User: A phenylalanine closes a helix just ahead of three acidic residues in my target, a bacterial RiboL-PSP-HEPN domain-containing protein. How does this nanobody meet that site?

Target sequence: MMHNEEVNLSIEDCRQEMTRLKALIEVVGAMSPVSNFLTKYAAVRCCGTLEQGYKSIIADYYEQFSDQLVSFISTHVRESSKNPSLANICKILNAFDEDKCKLFKEKLQQLESGSMVKQSLDSINKVRNNVAHGIDISMSFNEIVEHFERALKILECLDLVLH

Starting nanobody: EVQLVESGGGLVQPGGSLRLSCTASGMISYILFMGWYRQAPGNQRELAATIFSGGLAFYADSVKGRFTISRDKNTVYLQMNSLKPEDTAVYYCHLVERVSPTEYESYWGQGTQVTVSS

Backbone model:
């Protein structure tokens, strides 16, 4: 459970939608062309949840310090087009604070499965980019959800240093 | 306690330039950001510019392109170019400090008058 309650709710909404998609894929069959479209949607939806999650964690933290900065921070962070890569997250953090990216990476390094978390985040970003560019994907629905659940640790680490 | 000392205000003609500075002294744990607010008579205090510890700078639309904020350690500067009569105000230095992981403090300078008049 993260300190950022809106992000907790957003993650749970995504999980419930994935549960409904899994049930539908089981009904229509994994080899159905419909399952292919549902799998592509799942990739976009999961990556979008990670993106909105990291942006909300950062923006909510910095918006607390001045009412007159809220619009600026929202434009710079929430409305940016930056996918949820470690490089983009740290680029945004370093704009505000020299030490936050370092602390975030230290929390990630302390995870027993930290390299798998980074790998899953990279996989989600890649599959979402392929869908966006009309490139077929070979990743199954279950693999997407597994990568999503693992990549959620990125948000947990970020929440630990920004709350 | 942190003390903020401003300087650089004055009287200038339209189109002129001024450079404000503000030095923070005392025991400072960590500066989150420093900036400049301004207040004209009869108006609310408005944020003109802010610079975060990482270098990200904010400017109000009314000063964007004309003012430049910068910081060197505990001193923040506001370079004000192409000054207009509507820039006339008392300019206040502002600092937000992180005192502990969950505690923040806000400090204000005494203000420095900037008057732009022909």
């Amino acid at each position: 459970m993260m300190h950022n309650e809106e992000v907790n709710l957003s993650i749970e909404d995504c999980r419930q939608e994935m549960t409904r998609l899994k049930a539908l894929i089981e009904v229509v069959g994994a080899m159905s062309p419909v399952s292919n479209f549902l799998t592509k949607y799942a990739a976009v939806r999961c990556c979008g949840t990670l993106e909105q999650g990291y942006k909300s964690i950062i923006a909510d933290y910095y918006e607390q310090f001045s009412d007159q900065l809220v619009s600026f921070i929202s434009t710079h962070v929430r409305e940016s087009s930056k996918n949820p890569s470690l490089a983009n997250i740290c680029k945004i953090l370093n704009a505000f604070d020299e030490d936050k990216c370092k602390l975030f990476k230290e929390k990630l390094q302390q995870l027993e499965s930290g390299s798998m978390v980074k790998q899953s985040l990279d996989s989600i970003n890649k599959v979402r980019n392929n869908v966006a560019h009309g490139i077929d994907i070979s990743m199954s629905f279950n693999e997407i959800v597994e990568h999503f659940e693992r990549a959620l640790k990125i948000l947990e680490c970020l929440d630990l240093v920004l709350h | 306690e942190v003390q903020l000392v401003e300087s650089g205000g004055g009287l200038v003609q339209p189109g002129g330039s001024l450079r404000l500075s503000c030095t923070a002294s005392g025991m400072i744990s960590y500066i989150l950001f420093m900036g400049w607010y301004r207040q004209a008579p009869g108006n609310q205090r408005e944020l003109a510019a802010t610079i975060f510890s990482g270098g990200l700078a904010f400017y109000a639309d009314s000063v964007k392109g004309r003012f430049t904020i910068s910081r060197d350690k505990n001193t923040v500067y506001l370079q004000m170019n192409s000054l207009k009569p509507e820039d006339t105000a008392v300019y206040y230095c502002h600092l937000v400090e992180r005192v502990s992981p969950t505690e923040y403090e806000s400090y204000w300078g005494q203000g420095t008058q900037v008057t732009v008049s022909s």

Model: All structures and binding outcomes here come from computer predictions, with no laboratory measurements. Numbering is sequential along each chain, not by an antibody scheme.

That phenylalanine is the target's F96, and the binder's CDR2 hydrogen-bonds to its backbone. Side chains from the CDRs and framework also cover the target's helical residues F65, L69 and F72.

User: What does F33N do in CDR1?

Model: F33N is predicted to be harmful. The binder's phenylalanine lies against the target's F65 and L69, whereas asparagine makes no lasting contact. A small polar amide is probably a poor cover for this hydrophobic patch. The starting design remains the parent sequence.

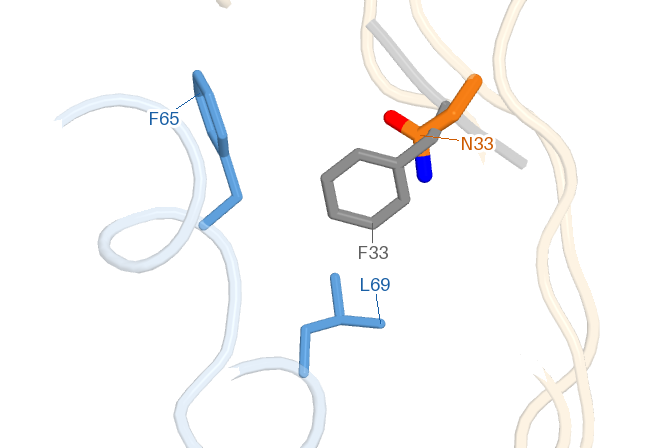
F33N beside the target's F65 and L69, with the old side chain gray, the new one orange and target residues blue. The close-ups each come from a single predicted structure, whose polar contacts are dashed; the text follows the consensus of the predictions, so the two can differ.

User: What about G54Y in CDR2?

Model: This variant is a far poorer predicted binder. The binder's G54 forms a backbone-to-backbone hydrogen bond with the target's F96. With tyrosine there, no reliable binding arrangement emerges, so the new contacts are unknown.

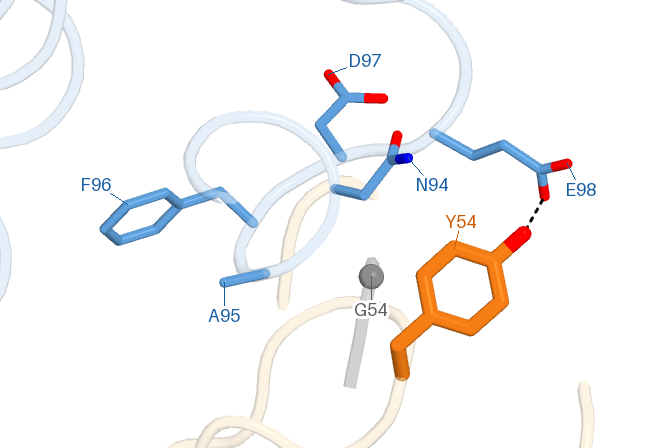
G54Y with target residues N94 through E98.

User: And G54E?

Model: It is predicted to be severely damaging, again leaving the nanobody's placement uncertain. Since both an aromatic and an acidic replacement disrupt the complex, the bond to the target's F96 may depend on glycine's small size or unusual backbone freedom. G54 stays.

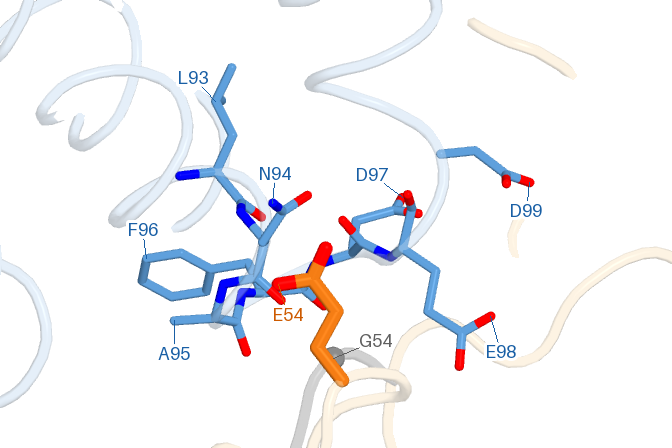
G54E, laid onto the earlier design's pose, with target residues L93 through D99.

User: How does T102G in CDR3 fare?

Model: T102G is predicted to be helpful, and it joins the parent sequence. Threonine has no persistent contact with the target, and glycine only grazes the target's H163. That hardly explains the gain, though a more flexible loop might settle more easily.

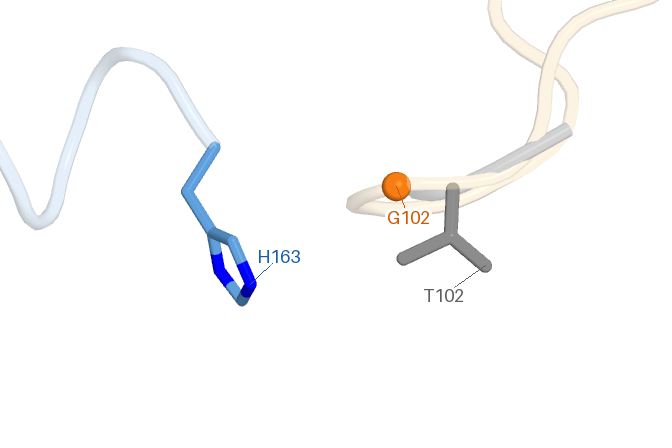
T102G near the target's H163.

User: What does G54Y do on this new parent sequence?

Model: It gives a much poorer predicted binder here too. The parent's backbone bond from G54 to the target's F96 gives way to a complex with no dependable arrangement. The CDR3 change evidently does not make tyrosine acceptable in CDR2.

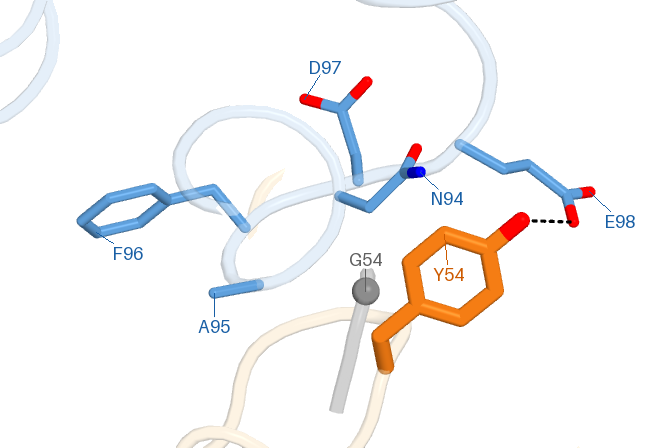
G54Y in the T102G background, with target residues N94 through E98.

User: What happens with L56F, also in CDR2?

Model: The replacement is predicted to be harmful. The binder's leucine nestles among the target's F72, H76, A95 and F96, and its backbone hydrogen-bonds to A95. Phenylalanine keeps all of these contacts, although the neighboring binder residue G55 loses its own backbone bond to A95. The larger, rigid ring may fit less comfortably.

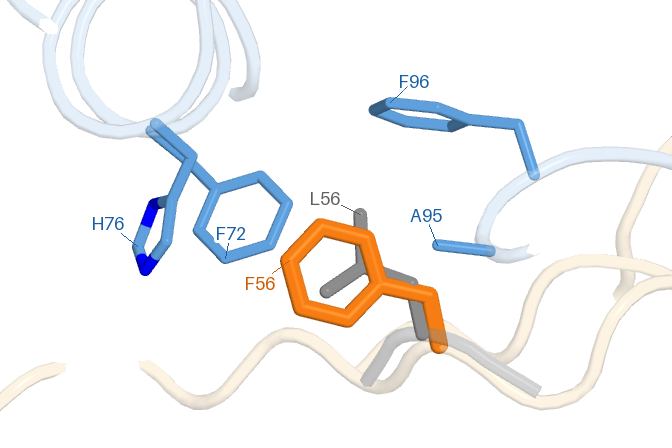
L56F among the target's F72, H76, A95 and F96.

User: And L56G?

Model: L56G makes a poorer predicted binder. The backbone bond from position 56 to the target's A95 survives, but all of leucine's packing disappears, as does the bond from the binder's G55. Nearby binder side chains find new partners, apparently without making up for the vacated space. The parent sequence keeps L56.

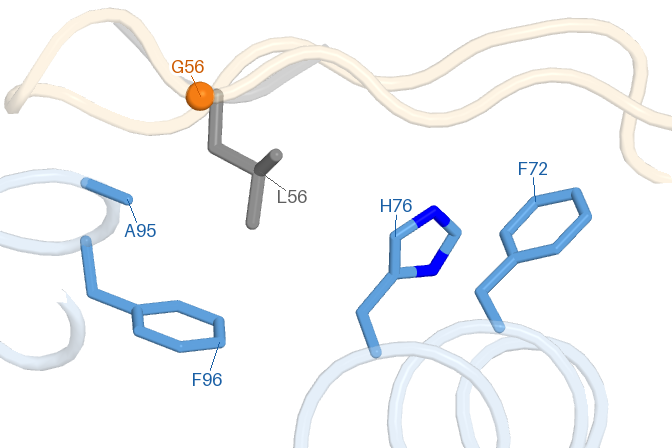
L56G with the target's F72, H76, A95 and F96.

User: What is the effect of Y104M in CDR3?

Model: It is predicted to be highly damaging. The binder's tyrosine rests against the target's Y61 and F65 and hydrogen-bonds to Y61. Methionine retains only the F65 contact, and the binder's V96 loses touch with F65 as well. A flexible chain probably cannot stand in for a broad ring spanning two aromatic partners.

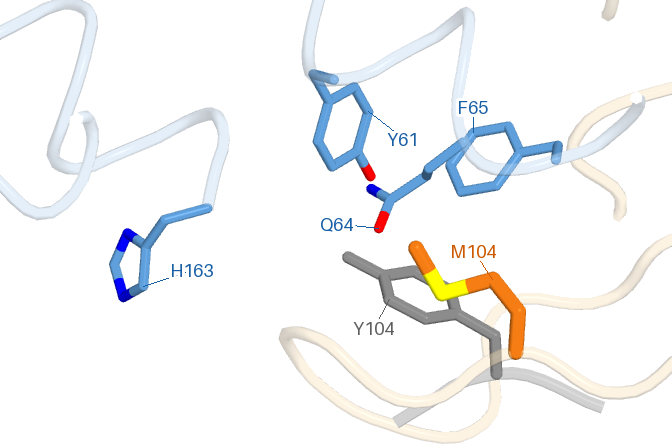
Y104M with the target's Y61, Q64, F65 and H163.

User: Returning to CDR2, what about L56E?

Model: A far poorer predicted binder results. Glutamate gains a hydrogen bond to the target's H76 and still touches H76 and A95, but gives up leucine's contacts with F72 and F96. One new bond probably cannot repay placing a charge in such hydrophobic surroundings. Together, the three replacements suggest that this spot suits a medium-sized nonpolar side chain.

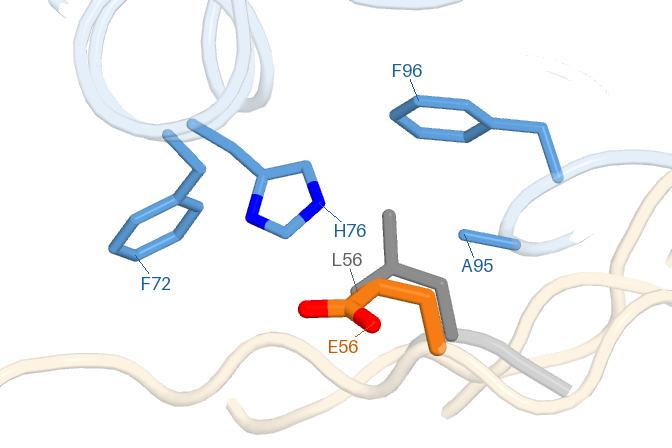
L56E among the target's F72, H76, A95 and F96.

User: How does F33W compare with the parent sequence?

Model: F33W is predicted to be damaging. Tryptophan covers the target's F65 and L69 just as phenylalanine does, but other contacts vanish, including the binder's V96 against F65 and its Y37 hydrogen bond to the target's S66. The extra bulk may displace neighbors. With asparagine also scoring poorly, both size and hydrophobicity seem to matter, and F33 stays.

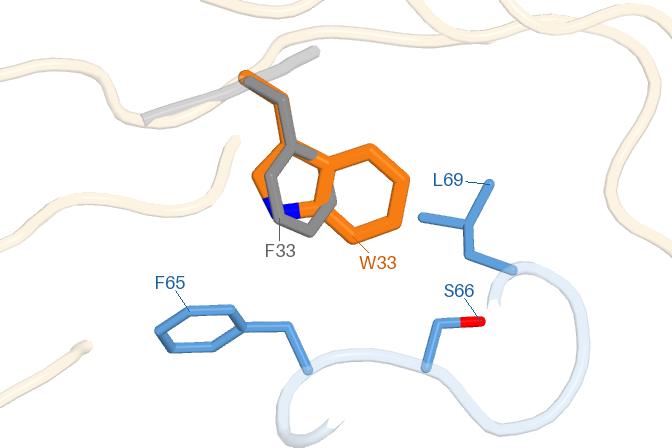
F33W beside the target's F65, S66 and L69.

User: Next door in CDR1, what does L32G do?

Model: L32G is predicted to be tolerated, with essentially no change, and is not carried forward. Leucine leans on the target's F65, which glycine merely brushes. The binder's Y30 picks up contacts with the target's F65 and K100, perhaps compensating, while framework contacts with the target's S66 and Q68 drop away.

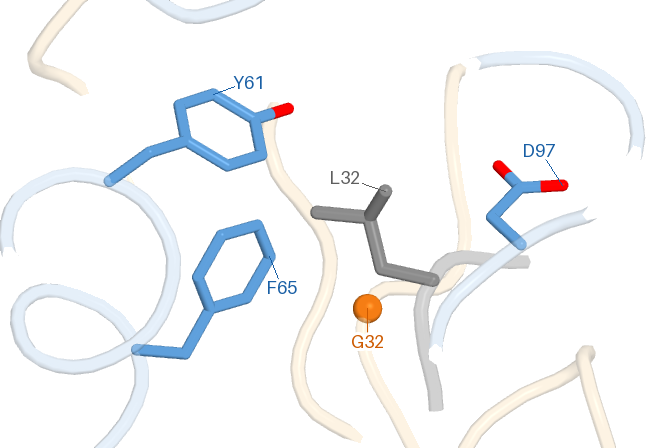
L32G with the target's Y61, F65 and D97.

User: What about S53Y in CDR2?

Model: This variant is a poorer predicted binder. The binder's serine makes two hydrogen bonds to the backbone of the target's F96, one through its own backbone and one through its hydroxyl. Tyrosine keeps only the first, and the binder's Y37 and Y104 also lose hydrogen bonds. The ring seems to offer nothing in return for the lost hydroxyl bond.

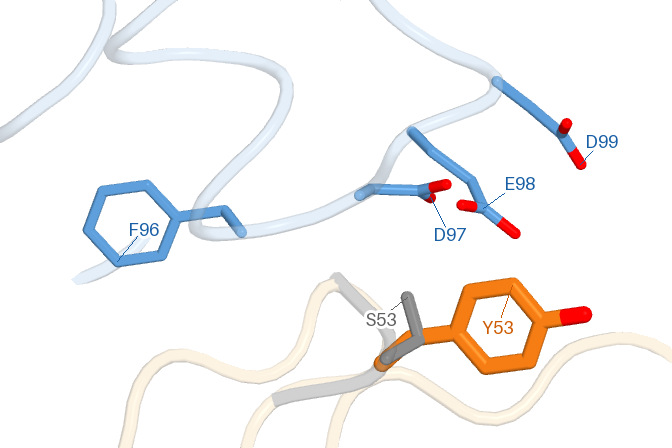
S53Y with the target's F96, D97, E98 and D99.

User: And Y30H in CDR1?

Model: Y30H is predicted to be advantageous and enters the parent sequence alongside T102G. Histidine preserves tyrosine's hydrogen bond to the target's D97, while its packing shifts from D97 to D99. A smaller, more polar ring may suit this acidic stretch. The binder's G55 loses its bond to the target's A95 here too, so that loss alone is unlikely to explain the earlier setbacks.

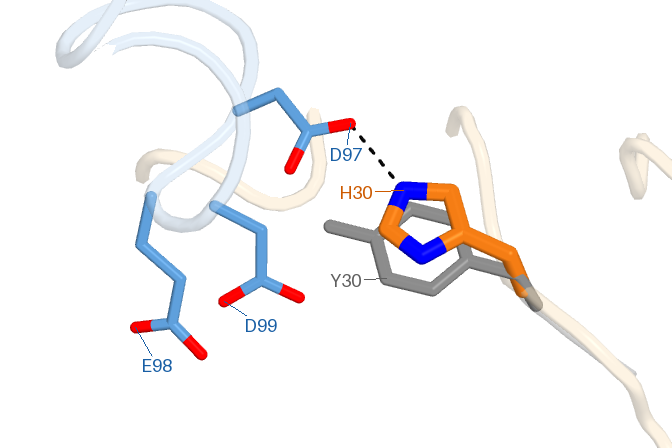
Y30H beside the target's D97, E98 and D99.

User: What does S53R do?

Model: It yields a better predicted binder and is carried forward. Like tyrosine, arginine gives up serine's hydroxyl bond while keeping the backbone bond to the target's F96. However, it also lies along the target's D97 and forms salt bridges with both D97 and D99. The contrast suggests that complementary charge, rather than added size, brings the gain.

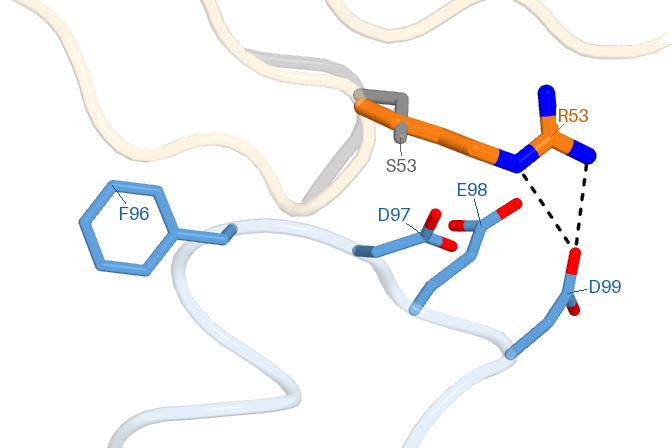
S53R with the target's F96, D97, E98 and D99.

User: How does F58Q in CDR2 turn out?

Model: F58Q is predicted to be harmful, so the parent sequence is unchanged. The binder's phenylalanine spans the target's L69 and F72, but glutamine reaches only F72. Hydrogen bonds gained elsewhere, including to the target's S66 and Q68, apparently do not offset the reduced hydrophobic cover.

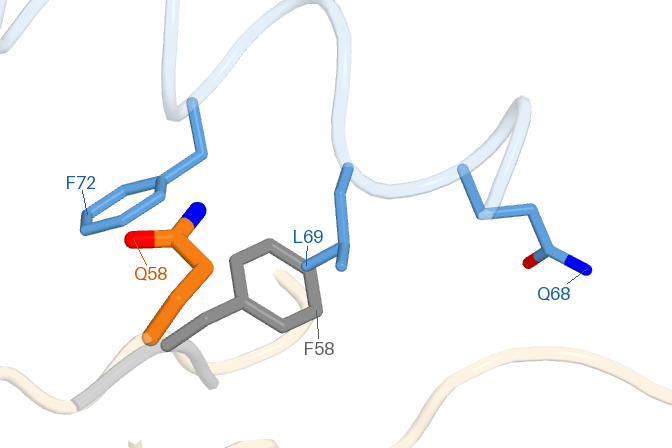
F58Q beside the target's Q68, L69 and F72.

User: Which design is best overall?

Model: The one combining Y30H, S53R and T102G. It is a far better predicted binder than the starting nanobody, and its interface is modelled with confidence.

Final sequence: EVQLVESGGGLVQPGGSLRLSCTASGMISHILFMGWYRQAPGNQRELAATIFRGGLAFYADSVKGRFTISRDKNTVYLQMNSLKPEDTAVYYCHLVERVSPGEYESYWGQGTQVTVSS

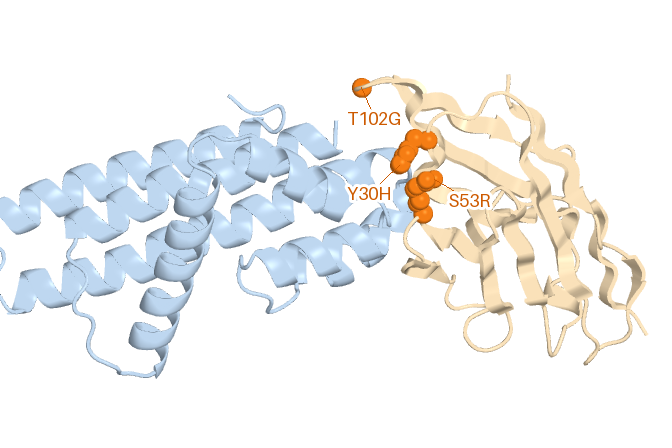
The whole final complex, with the target pale blue, the binder pale orange and side chains that differ from the start as orange spheres.

User: So what does this target want from a binder?

Model: The predictions favor well-fitted cover over its hydrophobic helical surface. That means the binder's F33 over the target's F65 and L69, F58 over L69 and F72, Y104 against Y61 and F65, and L56 among F72, H76, A95 and F96. They also favor backbone hydrogen bonds from CDR2 to the target's A95 and F96, with glycine at binder position 54.

At the target's acidic edge, they favor binder R53 pairing with D97 and D99, and binder H30 hydrogen-bonding to D97. Glycine is preferred to threonine at binder position 102 for unclear reasons, while position 32 can spare its side chain.

In the binder, the predictions argue against polar replacements at 33 and 58, larger rings at 33 and 56, glycine or negative charge at 56, tyrosine at 53, losing the ring at 104, and replacing G54.